Designing a minibinder for a DUF1878 domain-containing protein

The target is a DUF1878 domain-containing protein from Anaerobacillus.

Target sequence: METNEEKILKLEFYQELLLSVTNTAYPFYSLIINNKLSKKEVEEIFYLCKHLNNEYEKQKEEGFVTFFPLLTHFVGMLNYKLDPFQTLGALHDQGIYRDLTNELIKASKQT

Starting binder sequence: DDELIEELKELIKKLEKNPKFRRNGIKAKNMLEFFERIMEKFSSGDGEDSEEFGKTIEMFLERMLKRLERLEKEIN

Structure prediction before any mutation:
């Protein structure tokens, strides 16, 4: 019969294994877990990204080729638990708003 | 505002010295350096777009100050 302590240790081991897999395939979800963000906080991050992506699509259609104001907005508005620049890399590597995040990463390197 | 930036730098140094808040201090330092570079890059801009962008950056610096002040209170 498995004790509660043994169950807890097993779950902690499974969490460690899942994080190891997640860190390479799902770097943004790894940031969420490692920084203990709630579901609501994650939804707010996706809302921010969606808003910025809508603006990005408009500016791209208007012929813009640089996007510093969008980067500034992302850095200023991102949840305080996450580093903005690490988060851009994680979002991009996981394929979340890949075109937007690619352009914001380019802008960050030009400063 | 130069006073705002200097107050932020002082709070960041205080946070970096405290092991509990060192990561918060490093993050804030990197963000402040980013905002300073952006302000310098657009400070020579002409017209309304440069002025509105500057106001937006000042708003984010003030938000950063409020967050850092709340963290500083936790040190005490």
């Amino acid at each position: 019969m498995e004790t509660n302590e043994e169950k807890i240790l097993k779950l902690e081991f499974y969490q460690e294994l899942l994080l190891s897999v997640t860190n390479t395939a799902y770097p943004f979800y790894s940031l969420i877990i490692n920084n203990k963000l709630s579901k609501k906080e994650v939804e707010e991050i996706f809302y921010l990204c969606k808003h910025l992506n809508n603006e990005y699509e408009k500016q791209k259609e208007e012929g813009f080729v640089t996007f510093f104001p969008l980067l500034t907005h992302f850095v200023g508005m991102l949840n305080y638990k996450l580093d903005p620049f690490q988060t851009l890399g994680a979002l991009h590597d996981q394929g979340i708003y890949r075109d937007l995040t690619n352009e914001l990463i380019k802008a960050s390197k030009q400063t | 505002d130069d006073e705002l930036i200097e107050e932020l730098k002082e709070l960041i140094k205080k946070l970096e010295k405290n092991p509990k808040f060192r990561r918060n201090g490093i993050k804030a330092k990197n963000m402040l350096e980013f905002f300073e570079r952006i302000m310098e890059k657009f400070s020579s801009g002409d017209g309304e777009d440069s002025e509105e962008f500057g106001k937006t950056i000042e708003m984010f610096l003030e938000r950063m100050l409020k967050r850092l002040e709340r963290l500083e209170k936790e040190i005490n």

All structures and binding effects described here are computed estimates that only experiments could confirm.

Step 1 makes the swap F35Q in the starting binder, which serves as the template, the best design so far. Binder F35, on helix 2, rests against target T72 and V75. The predicted verdict is a large loss, and the variant has no reliable bound pose. Glutamine probably fails to replace the ring because its amide needs hydrogen-bond partners that a valine surface cannot offer.

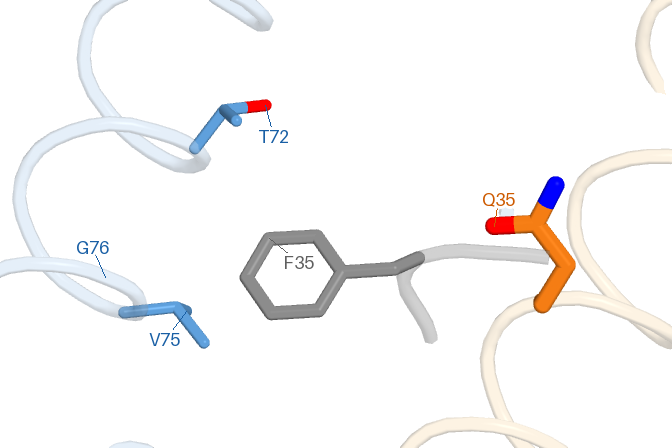
F35Q beside target T72, V75 and G76, with the variant laid onto the template's pose, the old side chain gray, the new one orange and target residues blue. Each close-up shows one of several predicted models, with close polar atoms joined by dashes; the text follows the consensus of the predictions, so the two can differ.

Step 2 tries L71F on binder helix 3, where the leucine makes no lasting contact with the target. Were the binder to take on this swap, the expected result would be a large loss of binding. Its placement on the target becomes uncertain. The contacts do not explain why, though a bulkier ring might disturb the packing of the binder's own helices.

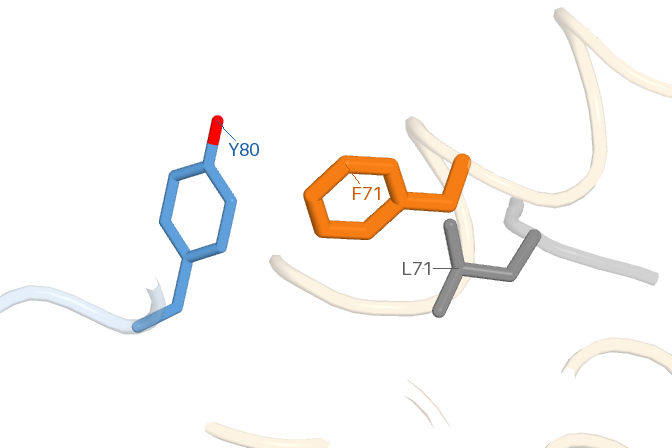
Binder swap L71F near target Y80.

Step 3 is R67Q, replacing a helix 3 arginine that lies against target Y80. Carrying it, the binder is predicted to bind far worse than the template. No dependable pose emerges. Arginine can lay its long chain and flat, charged tip along an aromatic ring, and the shorter, neutral glutamine is probably a poorer partner for the tyrosine.

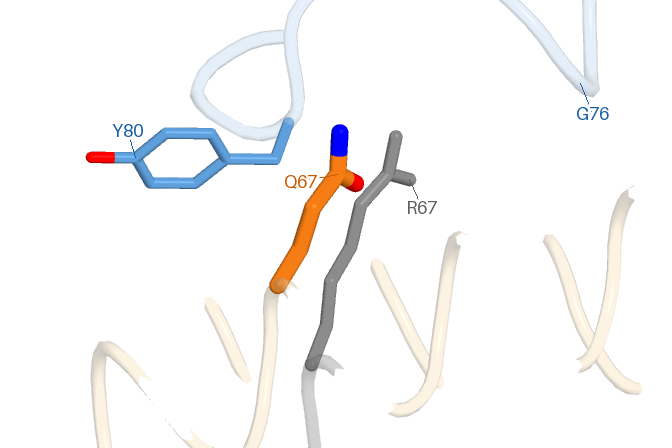
R67Q with target G76 and Y80.

Step 4 tests K41M on binder helix 2, where the lysine leans on target F68. The computed verdict is a large loss, leaving the binding mode unresolved. Methionine should suit a phenyl ring, so that contact alone does not account for the result. The lysine's charged tip may matter, either near the target or within the binder.

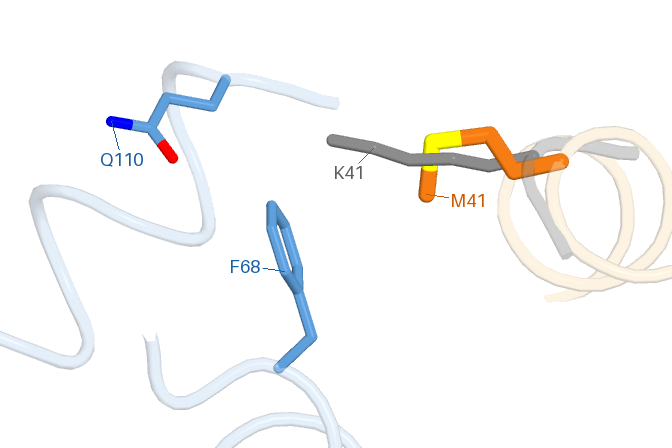
K41M, overlaid on the template's pose, with target F68 and Q110.

Step 5 introduces F34L. Binder F34 reaches from helix 2 into a mostly nonpolar patch formed by target L71, T72, V75 and F85. With leucine there, modelled binding would fall sharply. The variant cannot be placed with confidence. Since leucine is also hydrophobic, the patch seems to need the size and flat shape of the ring as well.

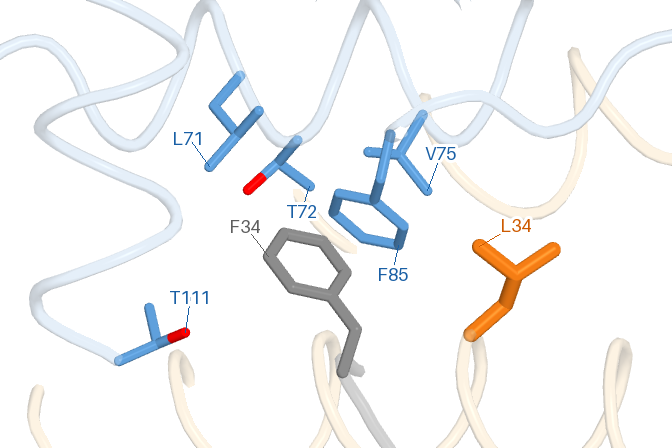
F34L, overlaid on the template's pose, among target L71, T72, V75, F85 and T111.

Step 6 makes F53T on binder helix 3, where the phenylalanine covers target P69 and T72. This binder is predicted to bind worse than the template, and its pose is uncertain. Threonine is short and partly polar, so it probably leaves the proline poorly covered. Its branching next to the backbone is also unfavorable in a helix.

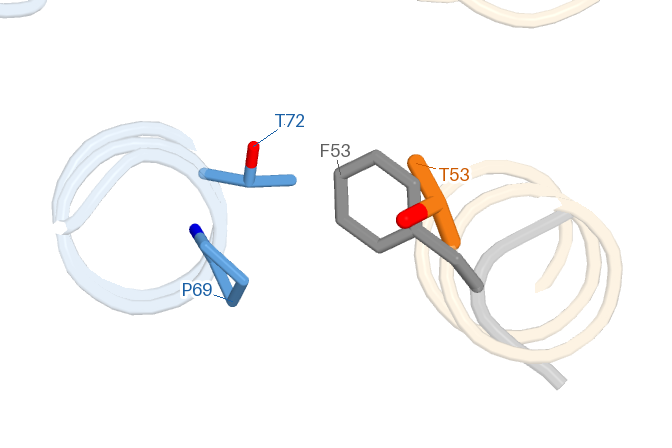
F53T next to target P69 and T72.

Step 7 pairs F34V with K41Q. Binder F34 sits on target L71, T72, V75 and F85, and binder K41 on target F68. The predicted verdict is a large loss, with no trustworthy pose. Valine would fill even less of the patch than leucine, and glutamine removes the lysine's charge. Each position has already proved sensitive alone, so either swap could be responsible.

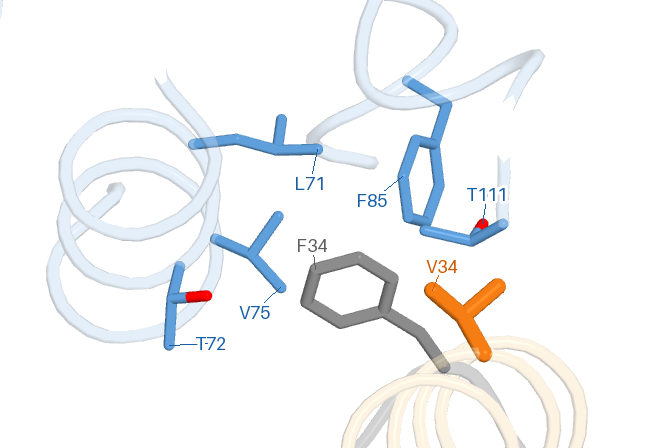
F34V, overlaid on the template's pose, with target L71, T72, V75, F85 and T111.

Step 8 tries M31Q on binder helix 2, where the methionine touches target V75 and P84. Were the binder to adopt it, predicted binding would be about unchanged, so the template stays. Q31 still lies against V75 and forms a hydrogen bond to its backbone, but no longer touches P84. The new bond plausibly offsets the lost nonpolar contact, suggesting that a polar group is acceptable here when it finds a partner.

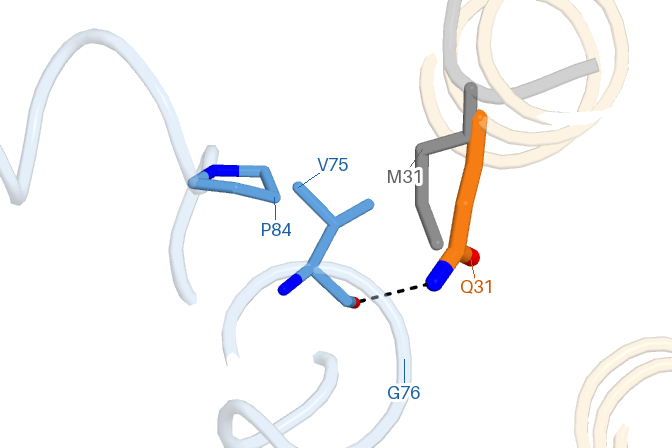
M31Q with target V75, G76 and P84.

Step 9 is F60Q. Binder F60, on helix 3, spreads across target T72, H73, G76 and M77. Carrying glutamine, the binder is expected to bind far worse than the template, and it settles into no clear pose. Glycine has no side chain, so G76 leaves a shallow space on the target helix. A broad ring probably covers that space much better than a narrow, polar chain.

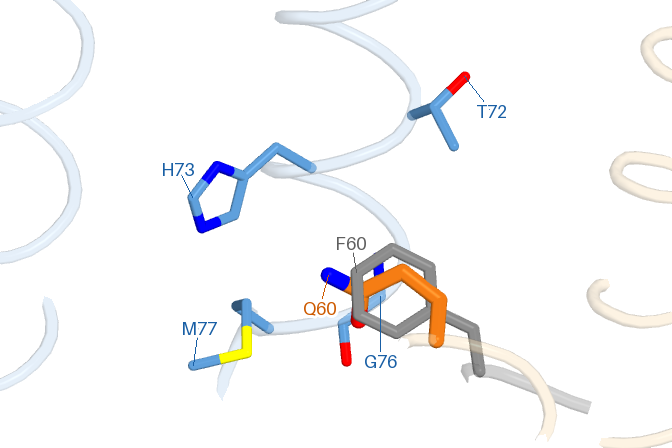
F60Q facing target T72, H73, G76 and M77.

Step 10 tests F42I on binder helix 2, where the phenylalanine meets target F68. The computed verdict is a loss, and the bound arrangement is in doubt. Isoleucine keeps the nonpolar character, but probably lacks the reach and aromatic surface that let one ring pack against the other.

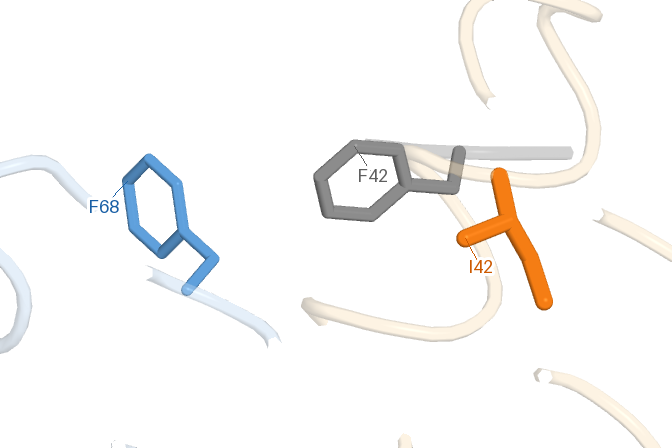
F42I beside target F68.

Step 11 combines K27R and N30T on binder helix 2. K27 hydrogen-bonds to the backbone of target K81 and lies against target D83, while N30 has no consistent target contact. With both swaps, the predicted result would be an improvement in binding, and this design becomes the template.

R27 keeps the lysine's contacts, adds hydrogen bonds to target N35 and the backbone of target Y80, and settles along target K81 and L82. T30 picks up target F85. Arginine's tip can donate hydrogen bonds in several directions, which likely suits this loop's exposed backbone, while threonine offers the ring a methyl group. The credit cannot be divided between the swaps.

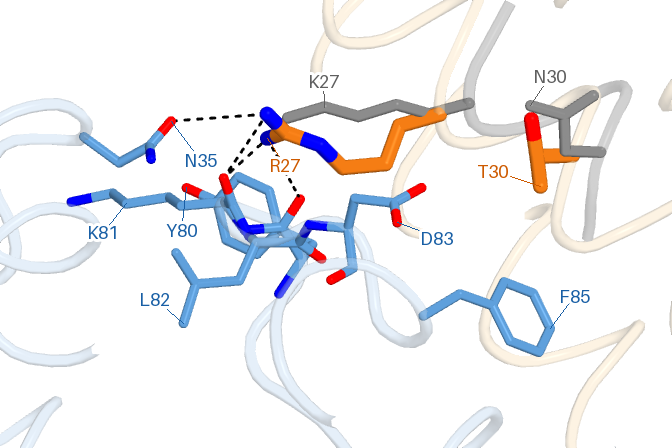
K27R and N30T with target N35, Y80, K81, L82, D83 and F85.

Step 12 makes R37K and F60L. Binder R37, on helix 2, only grazes target T111, while binder F60 covers target T72, H73, G76 and M77. Carrying the pair, the binder is predicted to bind far worse than the template, without a convincing pose. F60L is the likelier cause, since it shrinks a broad contact and R37K keeps the charge at a marginal one, but neither swap is isolated.

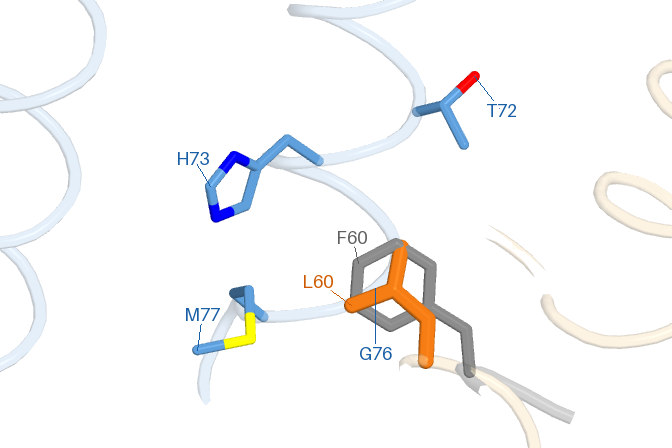
F60L with target T72, H73, G76 and M77.

Step 13 applies R67Q to the current template, in which binder R67 still lies on target Y80. The predicted verdict is a loss. Q67 stays in contact with Y80, and binder K41 gains a hydrogen bond to the backbone of target Q110. The setback is milder than in step 3, perhaps because the swaps at binder positions 27 and 30 help hold the pose. Merely touching the tyrosine apparently does not replace what arginine provides.

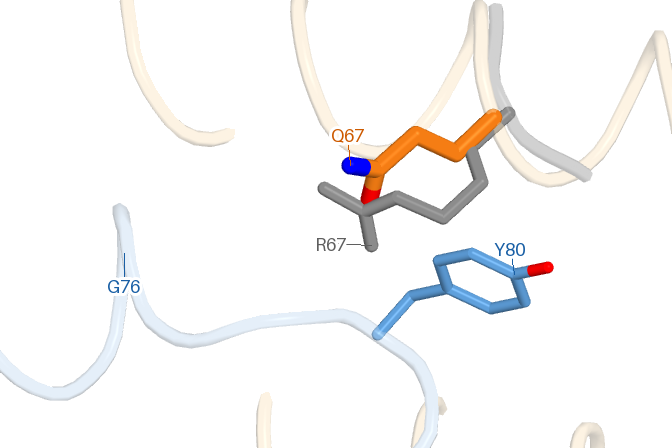
R67Q in the current template, near target G76 and Y80.

Step 14 joins F34K and R37S. Binder F34 occupies the patch of target L71, T72, V75 and F85, and binder R37 just brushes target T111. Were the binder to take on both, the computed result would be a large loss of binding. No pose can be trusted. Trading the ring for a charge in a largely nonpolar site is the probable cause, although the serine may contribute.

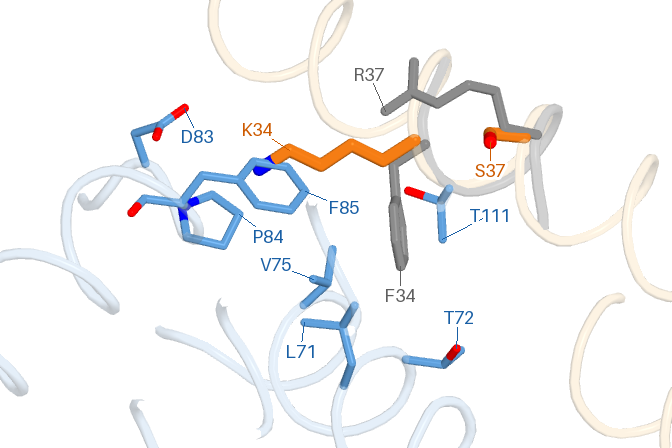
F34K and R37S, overlaid on the template's pose, with target L71, T72, V75, D83, P84, F85 and T111.

Step 15 tries R27Y with F60Y. Binder R27 hydrogen-bonds to target N35 and the backbone of Y80 and K81, and lies along K81, L82 and D83. Binder F60 spans target T72, H73, G76 and M77. With the tyrosines, the binder is expected to bind worse than the template.

Y27 keeps the N35 bond and the packing but loses the backbone bonds, while Y60 touches the same residues as before. Elsewhere, binder R23 bonds to the backbone of target N34, binder F35 reaches target G76, and binder I38 reaches target F68. Binder K41 and F53 lose target F68 and P69, respectively. The missing backbone bonds and charge at position 27 are a plausible cause, but the hydroxyl added at position 60 could also carry a cost.

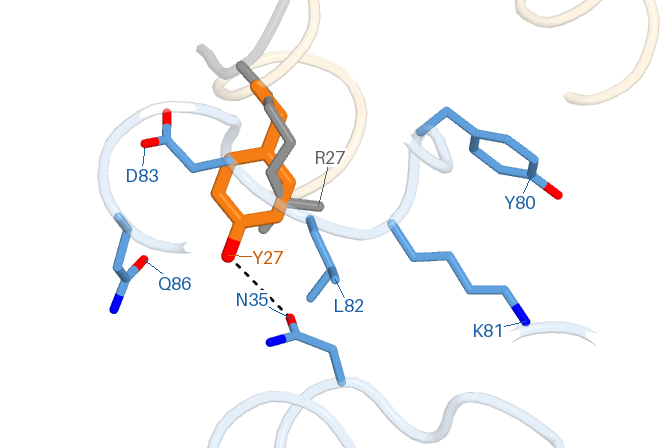
R27Y with target N35, Y80, K81, L82, D83 and Q86.

Step 16 pairs M31I and R67Q. Binder M31 touches target V75 and P84, and binder R67 touches target Y80. The modelled verdict is a loss. Both new residues keep those partners, while binder F35 gains target G76 and binder K41 leaves target F68. R67Q alone gives a comparable result on this template, so it could explain the decline, and the effect of isoleucine remains open.

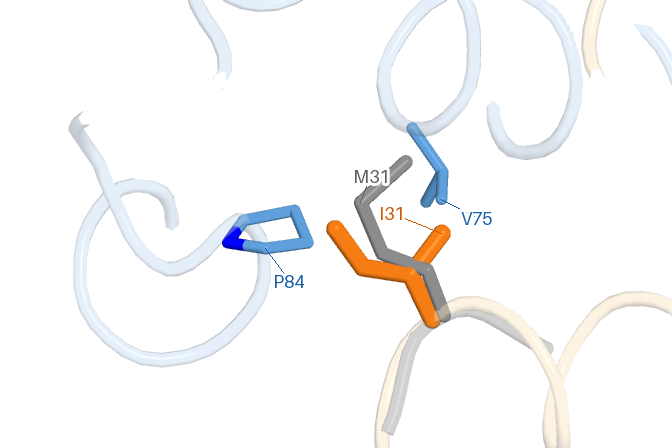
M31I beside target V75 and P84.

Step 17 is I38M on binder helix 2, where the isoleucine contacts target T111. With methionine in its place, predicted binding would improve, and the swap joins the template. M38 keeps T111 and also reaches target F68. Its longer, flexible chain probably bridges the gap between them, presenting a polarizable sulfur-containing group to the aromatic ring.

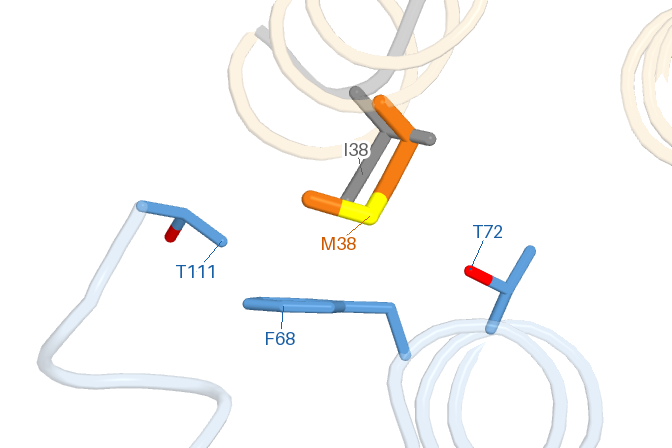
I38M with target F68, T72 and T111.

Step 18 makes F53L, replacing the binder ring that covers target P69 and T72. Carrying it, the binder is predicted to bind better than the template, and the swap is kept.

L53 holds the same partners, and the changes appear elsewhere. Binder T30 gains target P84, binder M31 shifts from P84 to target G76, and binder K41 bonds to the backbone of target Q110. Binder R27 gives up its bond to the backbone of target Y80. Leucine may let the binder seat itself more comfortably while retaining the nonpolar cover that threonine lacked in step 6.

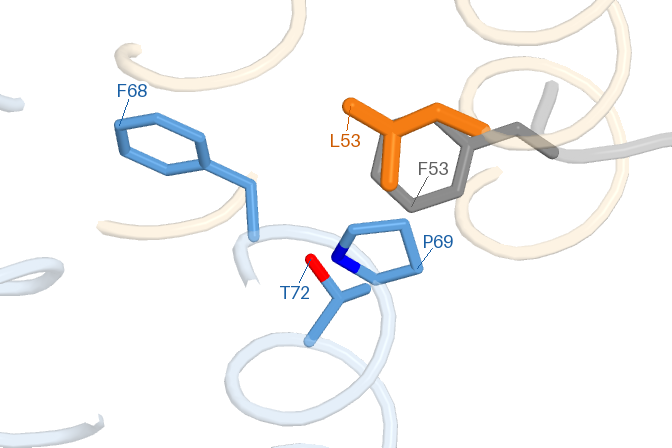
F53L with target F68, P69 and T72.

Step 19 applies F35Q to the updated template, where binder F35 still rests on target T72 and V75. The predicted verdict is a large loss, again with no reliable pose. As in step 1, the amide seems a poor substitute for the ring, and the gains made elsewhere do not make up for it.

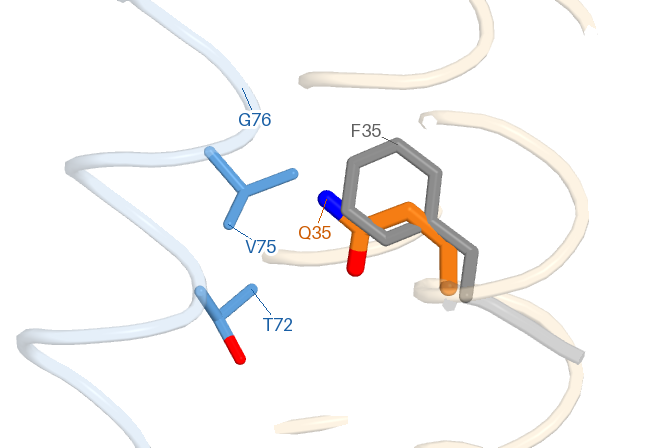
F35Q in the updated template, with target T72, V75 and G76.

The best design overall is the template from step 18, carrying K27R, N30T, I38M and F53L. It is predicted to bind far better than the starting binder, and its modelled interface is a confident one.

Final binder sequence: DDELIEELKELIKKLEKNPKFRRNGIRAKTMLEFFERMMEKFSSGDGEDSEELGKTIEMFLERMLKRLERLEKEIN

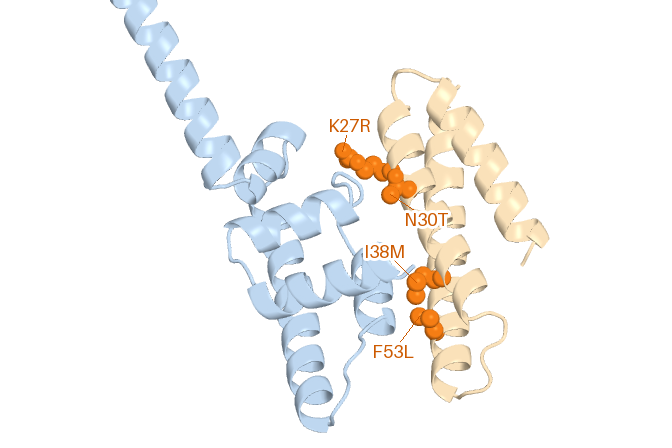
The whole final complex, with the target pale blue, the binder pale orange and the side chains that differ from the start as orange spheres.

The predictions favor a binder that covers the target's helical face from F68 to M77, together with F85, with large nonpolar side chains. Phenylalanine is preferred at binder position 34 against target L71, T72, V75 and F85, at 35 against T72 and V75, at 42 against F68, and at 60 across T72, H73, G76 and M77. Binder position 53 does best with leucine over target P69 and T72, and position 38 with a methionine that spans target F68 and T111.

Around this core, the predictions favor long, positively charged binder residues: R27 for target N35 and the loop from K81 to D83, R67 for target Y80, and K41 for target F68 and the Q110 backbone. Binder T30 rests on target P84 and F85, though its benefit is seen only together with R27. Binder position 31 accepts either methionine or a glutamine that bonds to the target backbone.

The predictions argue against smaller or polar replacements for the binder's phenylalanines at 34, 35, 42 and 60, threonine at 53, and the neutral swaps tried at 41 and 67. Binder L71 is also best left as it is, since enlarging it to phenylalanine brings a large computed loss even though it has no steady contact with the target.